The target is a bacterial DNA-binding protein: MSNSFLRVDEVAAELGVSKSYAYKVVQRLNKQLKDMGYLTIAGRVNKKYFEKMVCYGEPVNLERKGSNGGI

The starting binder was an antibody Fv: VH: EVQLVQSGAEVKKPGSSVKVSCKASGGTISDDGISWVRQAPGQGLEWMGGILAGFDLINYAQKFQGRVTITADESTSTAYMELSSLRSEDTAVYYCARWPLTPGENGEVSWGQGTLVTVSS VL: NFMLTQPHSVSESPGKTVTISCTRSSGSIGSNDVYWYQQRPGSAPTTVIYRNSERSSGVPDRFSGSIDSSSNSASLTISGLKTEDEADYYCQSWDDSLQALVFGGGTKLTVL

Predicted complex (target, then binder):
């Protein structure tokens, strides 16, 4: 396969969080991908996208926010 | 600040192909999403597809599947859209648009200046 | 597959308020986020509203976006209209069944 995906349970293990919390992370990341026009797989997340947006950067905010910077 | 500069206008014959470039100056495209949107004269916006090169993700609108190819060249910070088997209804301004990937934000989608492609016999 | 239906044109006087609707033909408008783009004549589009209601950087607070589940629509509201607001406005959302981004047909705003 040209793309690797993580299941929710793999995300939970990677982050050391509950499956419920990991599901919210996967759901949020996939919503971002859809907004930009990319295919997603229910219950999974693109591994490279997860690693860059969660593991190597600031944690993803699970709640919707206004514009970055707030003011 | 990254600017998107597109290649110049083109006049093409039916049945040929066109390849439009979109260069990101002052940055790289591997960390960004690049989308392609066209607008026929007097018409609305139509999404064609996009690439997240650093994530190996590409998607095409079904209407263009089989005729459109979207690529990126990281060494030149340039994305390309190639449309084959051109018809007169492909006459349009072709835009690239850039989604900078920053965790938790994205409201600053930036657009290239547009490339007019005219398909005439 | 769904369509996003916008009025073809709207007009209003300077200082007044206009609302541009974007009605989703099937499925819930709330399923995927709605974006709004402004395109002045002869120019490339710019993003004015992202994720239903968030203003892009530099967009005046007289622009607002909202979602109405009862009418299955999104709205762009522009108060205190200025002549510089004269433009075409497009809504856009993701269609899960098409696996594609879909634009509304566009609305020409004239400020008289």
């Amino acid at each position: 396969m040209s793309n690797s995906f993580l299941r929710v349970d793999e995300v939970a293990a990677e982050l050391g969080v509950s499956k419920s919390y990991a599901y919210k992370v996967v759901q949020r990341l996939n919503k971002q991908l859809k907004d930009m026009g990319y295919l997603t797989i229910a219950g999974r997340v693109n591994k490279k996208y997860f690693e860059k947006m969660v593991c190597y950067g600031e944690p993803v905010n699970l709640e919707r926010k206004g514009s970055n910077g707030g003011i | 600040e990254v600017q998107l500069v597109q290649s110049g206008a083109e006049v093409k014959k039916p049945g040929s192909s066109v390849k439009v470039s979109c260069k990101a100056s002052g940055g790289t495209i591997s960390d960004d999403g690049i989308s392609w949107v066209r607008q026929a004269p007097g018409q609305g916006l139509e999404w064609m597809g996009g690439i997240l090169a650093g994530f190996d993700l590409i998607n095409y609108a079904q209407k263009f599947q089989g005729r459109v190819t979207i690529t990126a060249d990281e060494s030149t910070s340039t994305a390309y859209m190639e449309l084959s088997s051109l018809r007169s209804e492909d006459t349009a301004v072709y835009y690239c648009a850039r989604w900078p990937l920053t965790p938790g934000e994205n409201g600053e989608v930036s657009w290239g200046q547009g490339t007019l492609v005219t398909v005439s016999s | 597959n769904f369509m996003l239906t916008q009025p073809h044109s709207v007009s209003e006087s300077p200082g007044k308020t206009v609302t541009i609707s974007c009605t989703r033909s099937s499925g819930s408008i709330g399923s995927n986020d709605v974006y709004w783009y402004q395109q002045r004549p002869g120019s490339a589009p710019t993003t004015v509203i992202y994720r239903n209601s968030e203003r892009s950087s530099g967009v005046p607070d007289r622009f607002s976006g909202s979602i109405d589940s009862s009418s299955n629509s999104a709205s762009l509201t522009i108060s205190g209209l200025k002549t510089e607001d004269e433009a075409d406005y497009y809504c856009q959302s993701w269609d899960d069944s098409l696996q594609a981004l879909v634009f509304g047909g566009g609305t020409k705003l004239t400020v008289l």

Numbering is sequential along each chain; H: and L: mark the binder's heavy and light chains, and unprefixed residues are the target's. All structures were computed, so every effect on binding is a prediction rather than a measurement.

The site centred on a helix ending at Met36 and the loop after it, Gly37 to Leu39. CDR-H2 gathered around Tyr38 and reached a second helix bearing Lys48, Tyr49 and Lys52, while CDR-H3 covered Met36 and CDR-L3 lay along the loop. Salt bridges joined H:Asp31 to Lys52, H:Asp56 to Lys48 and L:Asp96 to Lys34.

## Candidate 1: L:D33W

L:Asp33, in CDR-L1, sat near the like charge of Asp35. With tryptophan there, predicted binding was impaired relative to the start. The complex could not be modelled reliably, so contacts do not explain why removing an apparent repulsion hurt.

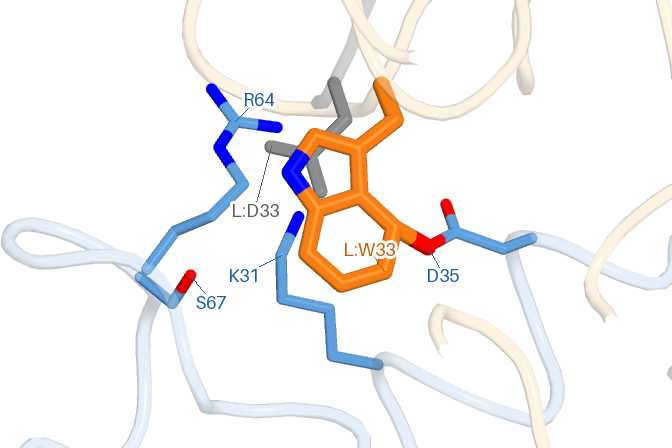
L:D33W near Lys31, Asp35, Arg64 and Ser67, with the old side chain gray, the new one orange and target residues blue. Each close-up shows one of several predicted models, with close polar atoms joined by dashes; the description keeps to bonds found in a majority of the models.

## Candidate 2: H:L57K

H:Leu57, in CDR-H2, rested against Tyr38. With lysine in place, the binder was predicted to fall far short of the current lead, still the starting design. No dependable pose emerged, but a charge is plausibly costly where leucine covered an aromatic ring.

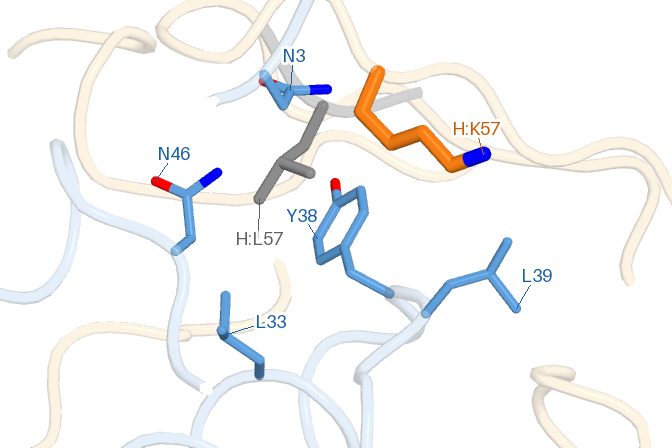
H:L57K laid onto the earlier pose, near Leu33, Tyr38, Leu39 and Asn46.

## Candidate 3: L:D33L

Leucine next replaced L:Asp33, the acid beside Asp35. The computed verdict was destabilizing for binding. Again the pose was uncertain, though two losses with hydrophobic residues suggest that this position prefers something small or polar.

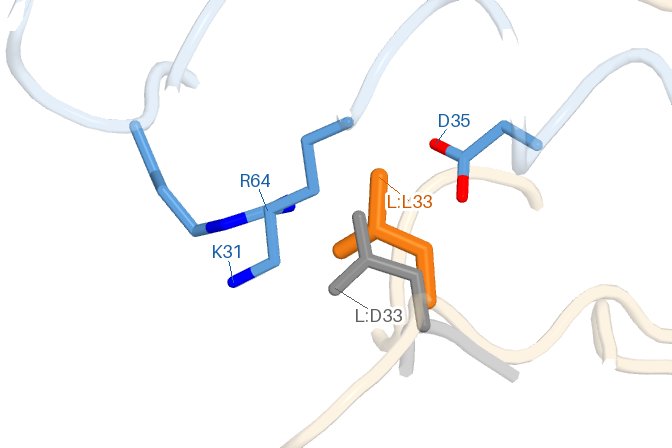
L:D33L laid onto the earlier pose, near Lys31, Asp35 and Arg64.

## Candidate 4: H:E105Q

H:Glu105, in CDR-H3, only grazed Asn68. The glutamine variant was predicted to roughly match the current lead and was not kept. The amide found no lasting partner, and H:Asn59 slipped off Tyr38. The charge at this peripheral position apparently mattered little.

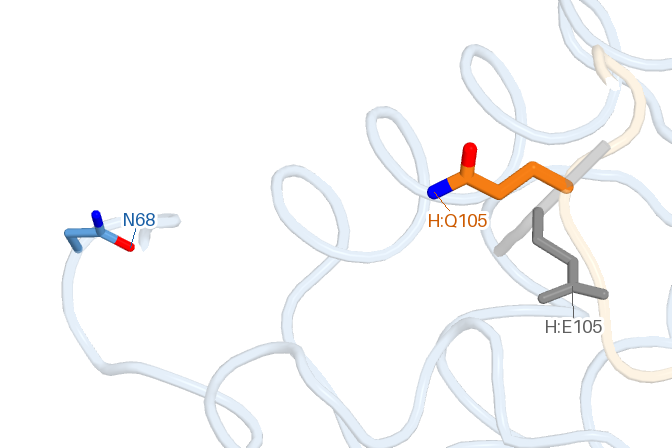
H:E105Q beside Asn68.

## Candidate 5: H:G50N

H:Gly50, in CDR-H2, made glancing contact with Tyr38. Substituting asparagine impaired predicted binding. There was no trustworthy pose to inspect; perhaps a side chain has too little room so near the target loop.

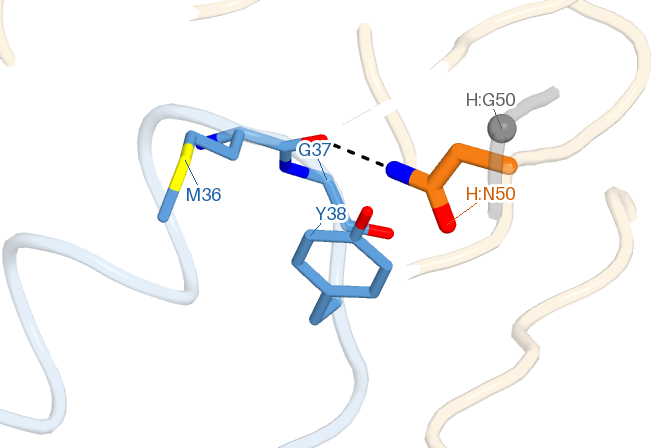
H:G50N with Met36, Gly37 and Tyr38.

## Candidate 6: L:Q99E

L:Gln99, in CDR-L3, lay against Leu39. With glutamate in place, the binder outperformed the current lead in the predictions, and the substitution was carried forward. Glutamate kept the Leu39 contact, and L:Trp94 now reached that residue too. An acid may suit this lysine-rich site, although no new salt bridge appeared.

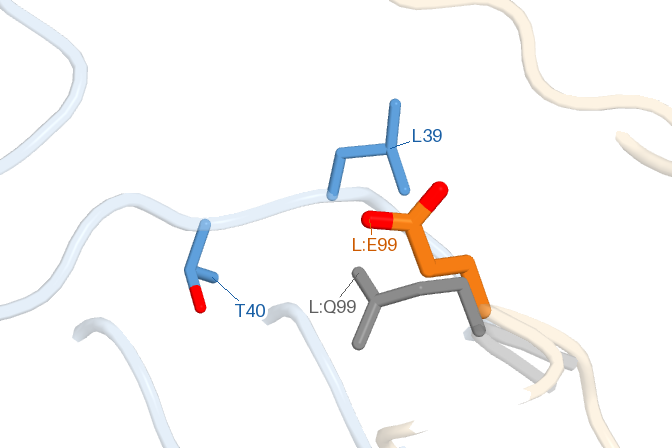
L:Q99E beside Leu39 and Thr40.

## Candidate 7: L:N32D

L:Asn32, in CDR-L1, just brushed Lys34. The change to aspartate was computed to be about neutral for binding and was set aside. The acid only skimmed Lys31 and Lys34, probably too loosely for its charge to count.

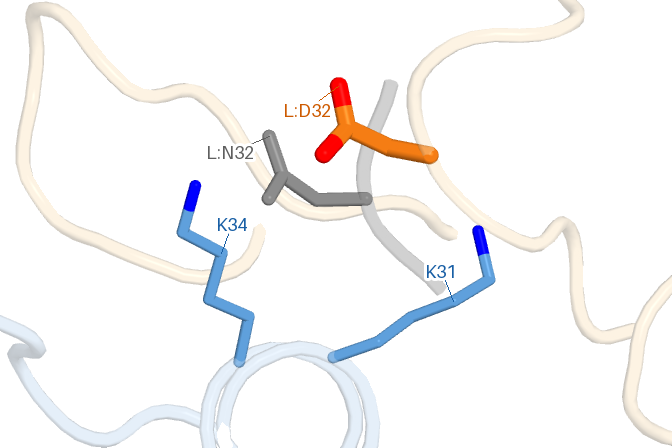
L:N32D with Lys31 and Lys34.

## Candidate 8: H:N59S

H:Asn59, in CDR-H2, hydrogen-bonded to the Gly37 backbone and nestled against Tyr38 and Leu39. The binder with serine was predicted to underperform the current lead by a wide margin. Serine kept the hydrogen bond and the Tyr38 contact but lost Leu39; elsewhere, H:Leu101 left Tyr49 and L:Trp94 left Tyr38. Asparagine's extra bulk seems to help seat the loop between the two chains.

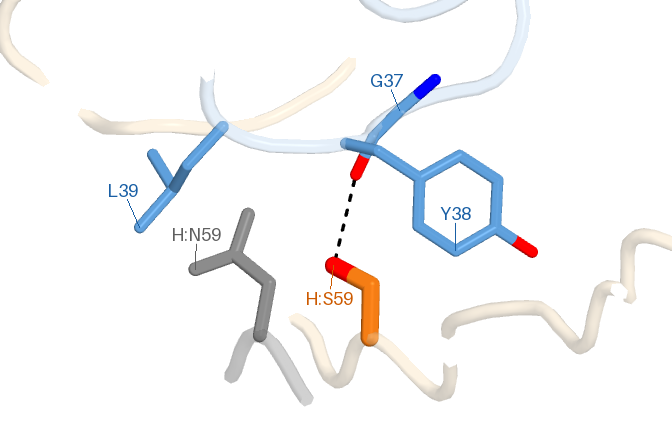
H:N59S with Gly37, Tyr38 and Leu39.

## Candidate 9: H:T102D

H:Thr102, in CDR-H3, had no consistent partner on the target. Predicted binding improved with aspartate, which joined L:Q99E in the current lead. The new side chain leaned on Tyr56, likely extending the interface along the second helix. It formed no salt bridge, so any role for its charge is unclear.

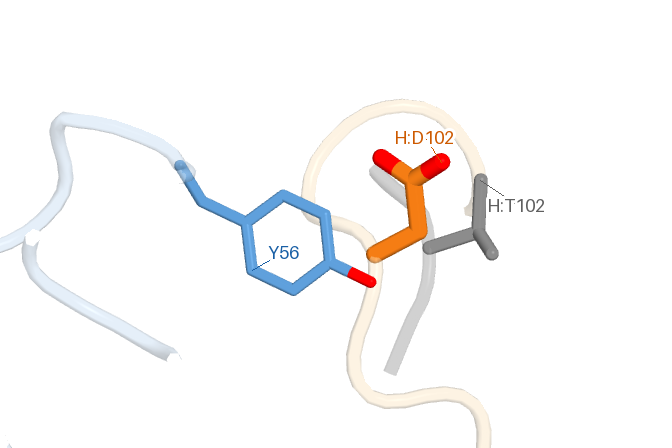
H:T102D beside Tyr56.

## Candidate 10: L:N32Y

L:Asn32 still made only marginal contact with Lys34. With tyrosine in place, the binder was predicted to outperform the current lead, and succeeded it. The tyrosine lay against Lys31 and Lys34 and hydrogen-bonded to the latter. L:Asp33 gained a backbone hydrogen bond to Asp35 and L:Leu101 reached Met36, while L:Tyr35 lost both its packing and its hydrogen bond with Asp35. Tyrosine probably suits these lysines by offering a broad face for their methylene groups as well as a polar tip.

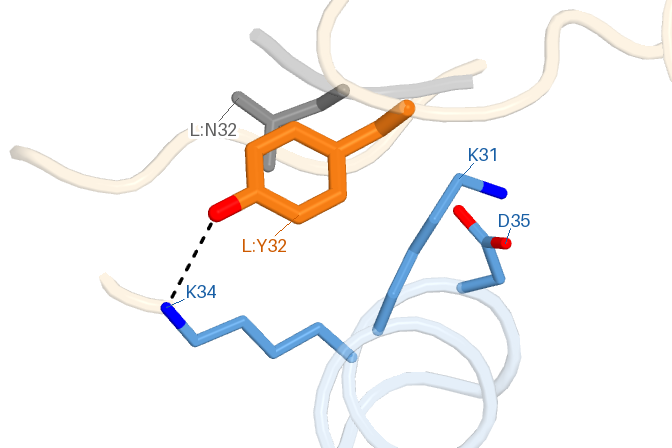
L:N32Y with Lys31, Lys34 and Asp35.

## Candidate 11: H:L101T

H:Leu101, in CDR-H3, covered a hydrophobic patch of Met36, Tyr49 and Met53. The modelled verdict on threonine was roughly neutral for binding, so leucine stayed. Of the three contacts, threonine retained only Met36, but it hydrogen-bonded to Lys52, and H:Leu57 picked up Leu33. These gains may have offset the lost packing.

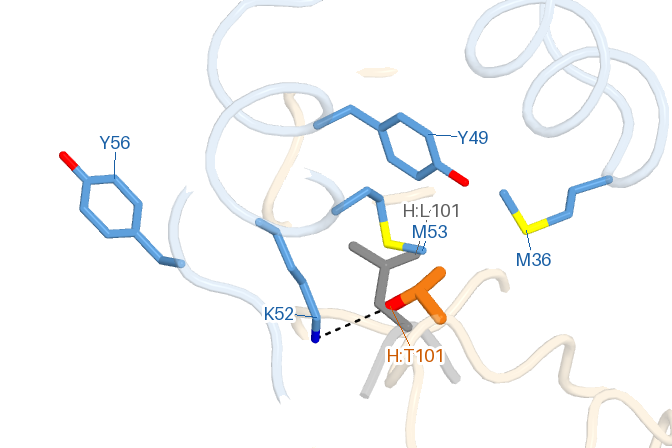
H:L101T among Met36, Tyr49, Lys52 and Met53.

## Candidate 12: L:Y32L

L:Tyr32 spanned Lys31 and Lys34, with a hydrogen bond to the second. The binder with leucine there underperformed the current lead in predicted binding. Leucine touched only Lys34 and made no hydrogen bond. L:Tyr35 regained Asp35, but L:Asp33 lost its backbone bond to that residue and H:Asn59 lost Leu39. Hydrophobicity alone appears unable to replace tyrosine's reach and polarity.

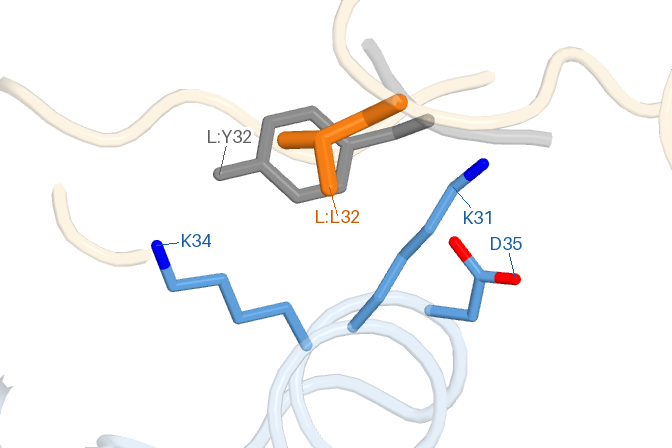
L:Y32L with Lys31, Lys34 and Asp35.

## Candidate 13: L:Y32G

Glycine removed the whole L:Tyr32 side chain from between the binder and the two lysines. Binding was predicted to be impaired. Glycine scarcely reached Lys31 and Asp35, and although L:Gly30 gained a backbone hydrogen bond to Lys31 and L:Tyr35 returned to Asp35, H:Asn59 lost Leu39 and H:Pro103 lost Tyr56. The neighbours apparently could not make up for the missing ring.

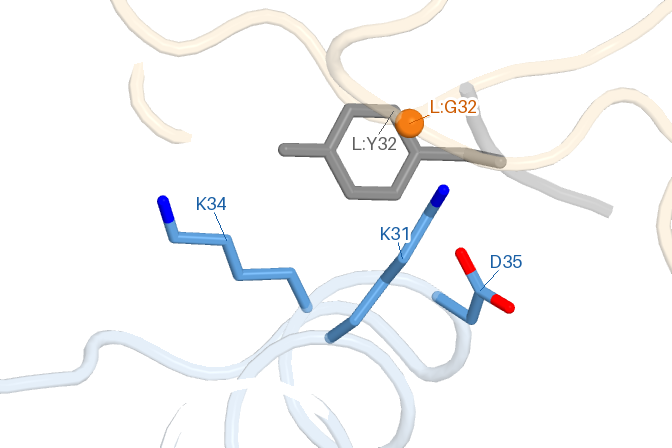
L:Y32G with Lys31, Lys34 and Asp35.

## Candidate 14: H:L57W

Tryptophan replaced H:Leu57, which still rested on Tyr38. The substitution was computed to destabilize binding. The indole lay on Phe5 and Asn46 instead, and H:Phe55 gained a backbone hydrogen bond to Asn3, but the H:Asp56 salt bridge to Lys48 broke and H:Leu101 left Met53. Taken with the lysine result, this suggests a need for a compact hydrophobic residue on Tyr38.

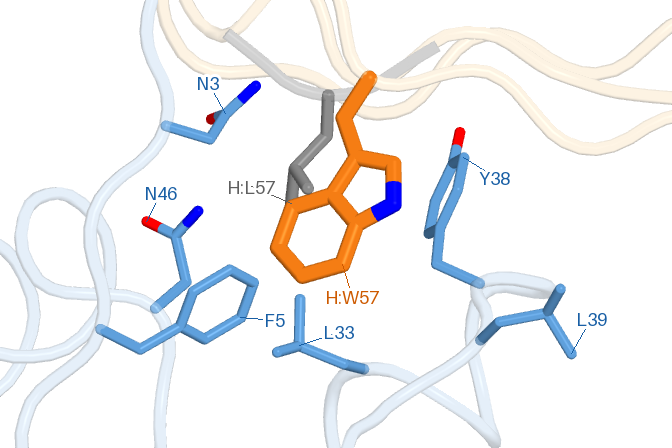
H:L57W among Asn3, Phe5, Tyr38 and Asn46.

## Candidate 15: H:P103I

H:Pro103, in CDR-H3, sat against Tyr56. The predicted verdict on isoleucine was about neutral for binding, and proline was retained. Isoleucine contacted Met53 instead, while H:Leu57 gained Leu33 and H:Leu101 lost Tyr49, which looks like an even exchange of hydrophobic contacts.

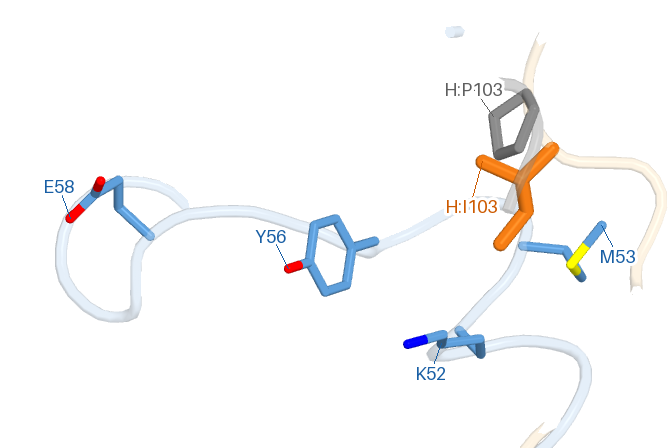
H:P103I with Lys52, Met53, Tyr56 and Glu58.

## The final design and what the target wants

Candidate 10, carrying L:Q99E, H:T102D and L:N32Y, ranked best overall. Its interface was confidently modelled, and its predicted binding was far better than that of the start.

Its sequence: VH: EVQLVQSGAEVKKPGSSVKVSCKASGGTISDDGISWVRQAPGQGLEWMGGILAGFDLINYAQKFQGRVTITADESTSTAYMELSSLRSEDTAVYYCARWPLDPGENGEVSWGQGTLVTVSS VL: NFMLTQPHSVSESPGKTVTISCTRSSGSIGSYDVYWYQQRPGSAPTTVIYRNSERSSGVPDRFSGSIDSSSNSASLTISGLKTEDEADYYCQSWDDSLEALVFGGGTKLTVL

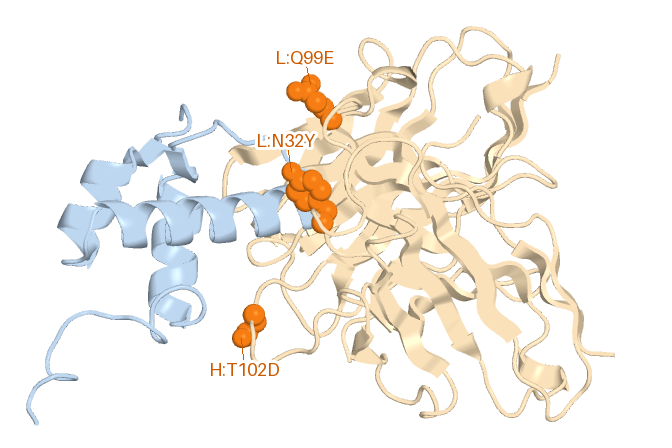
The final complex, with the target pale blue, the binder pale orange and side chains that differ from the start as orange spheres.

The predictions favor a close fit around Gly37, Tyr38 and Leu39. The largest losses came there, at H:Asn59, which combined a backbone hydrogen bond with packing, and at H:Leu57, a medium-sized hydrophobic residue on Tyr38. Nearby, glycine was preferred to asparagine at H:50, and glutamate to glutamine at L:99. L:Trp94, H:Phe55 and the aspartates paired with Lys34, Lys48 and Lys52 also carried the modelled interface, but were never varied.

Around that core, the predictions favor tyrosine at L:32 against Lys31 and Lys34, aspartate at H:102 against Tyr56, and aspartate at L:33, which in the final model formed a salt bridge with Lys31 despite lying near Asp35. H:101, H:103 and H:105 each tolerated the one alternative tried. The models argue against lysine or a bulky aromatic at H:57, a shorter side chain at H:59, large hydrophobic residues at L:33, and giving up the tyrosine at L:32.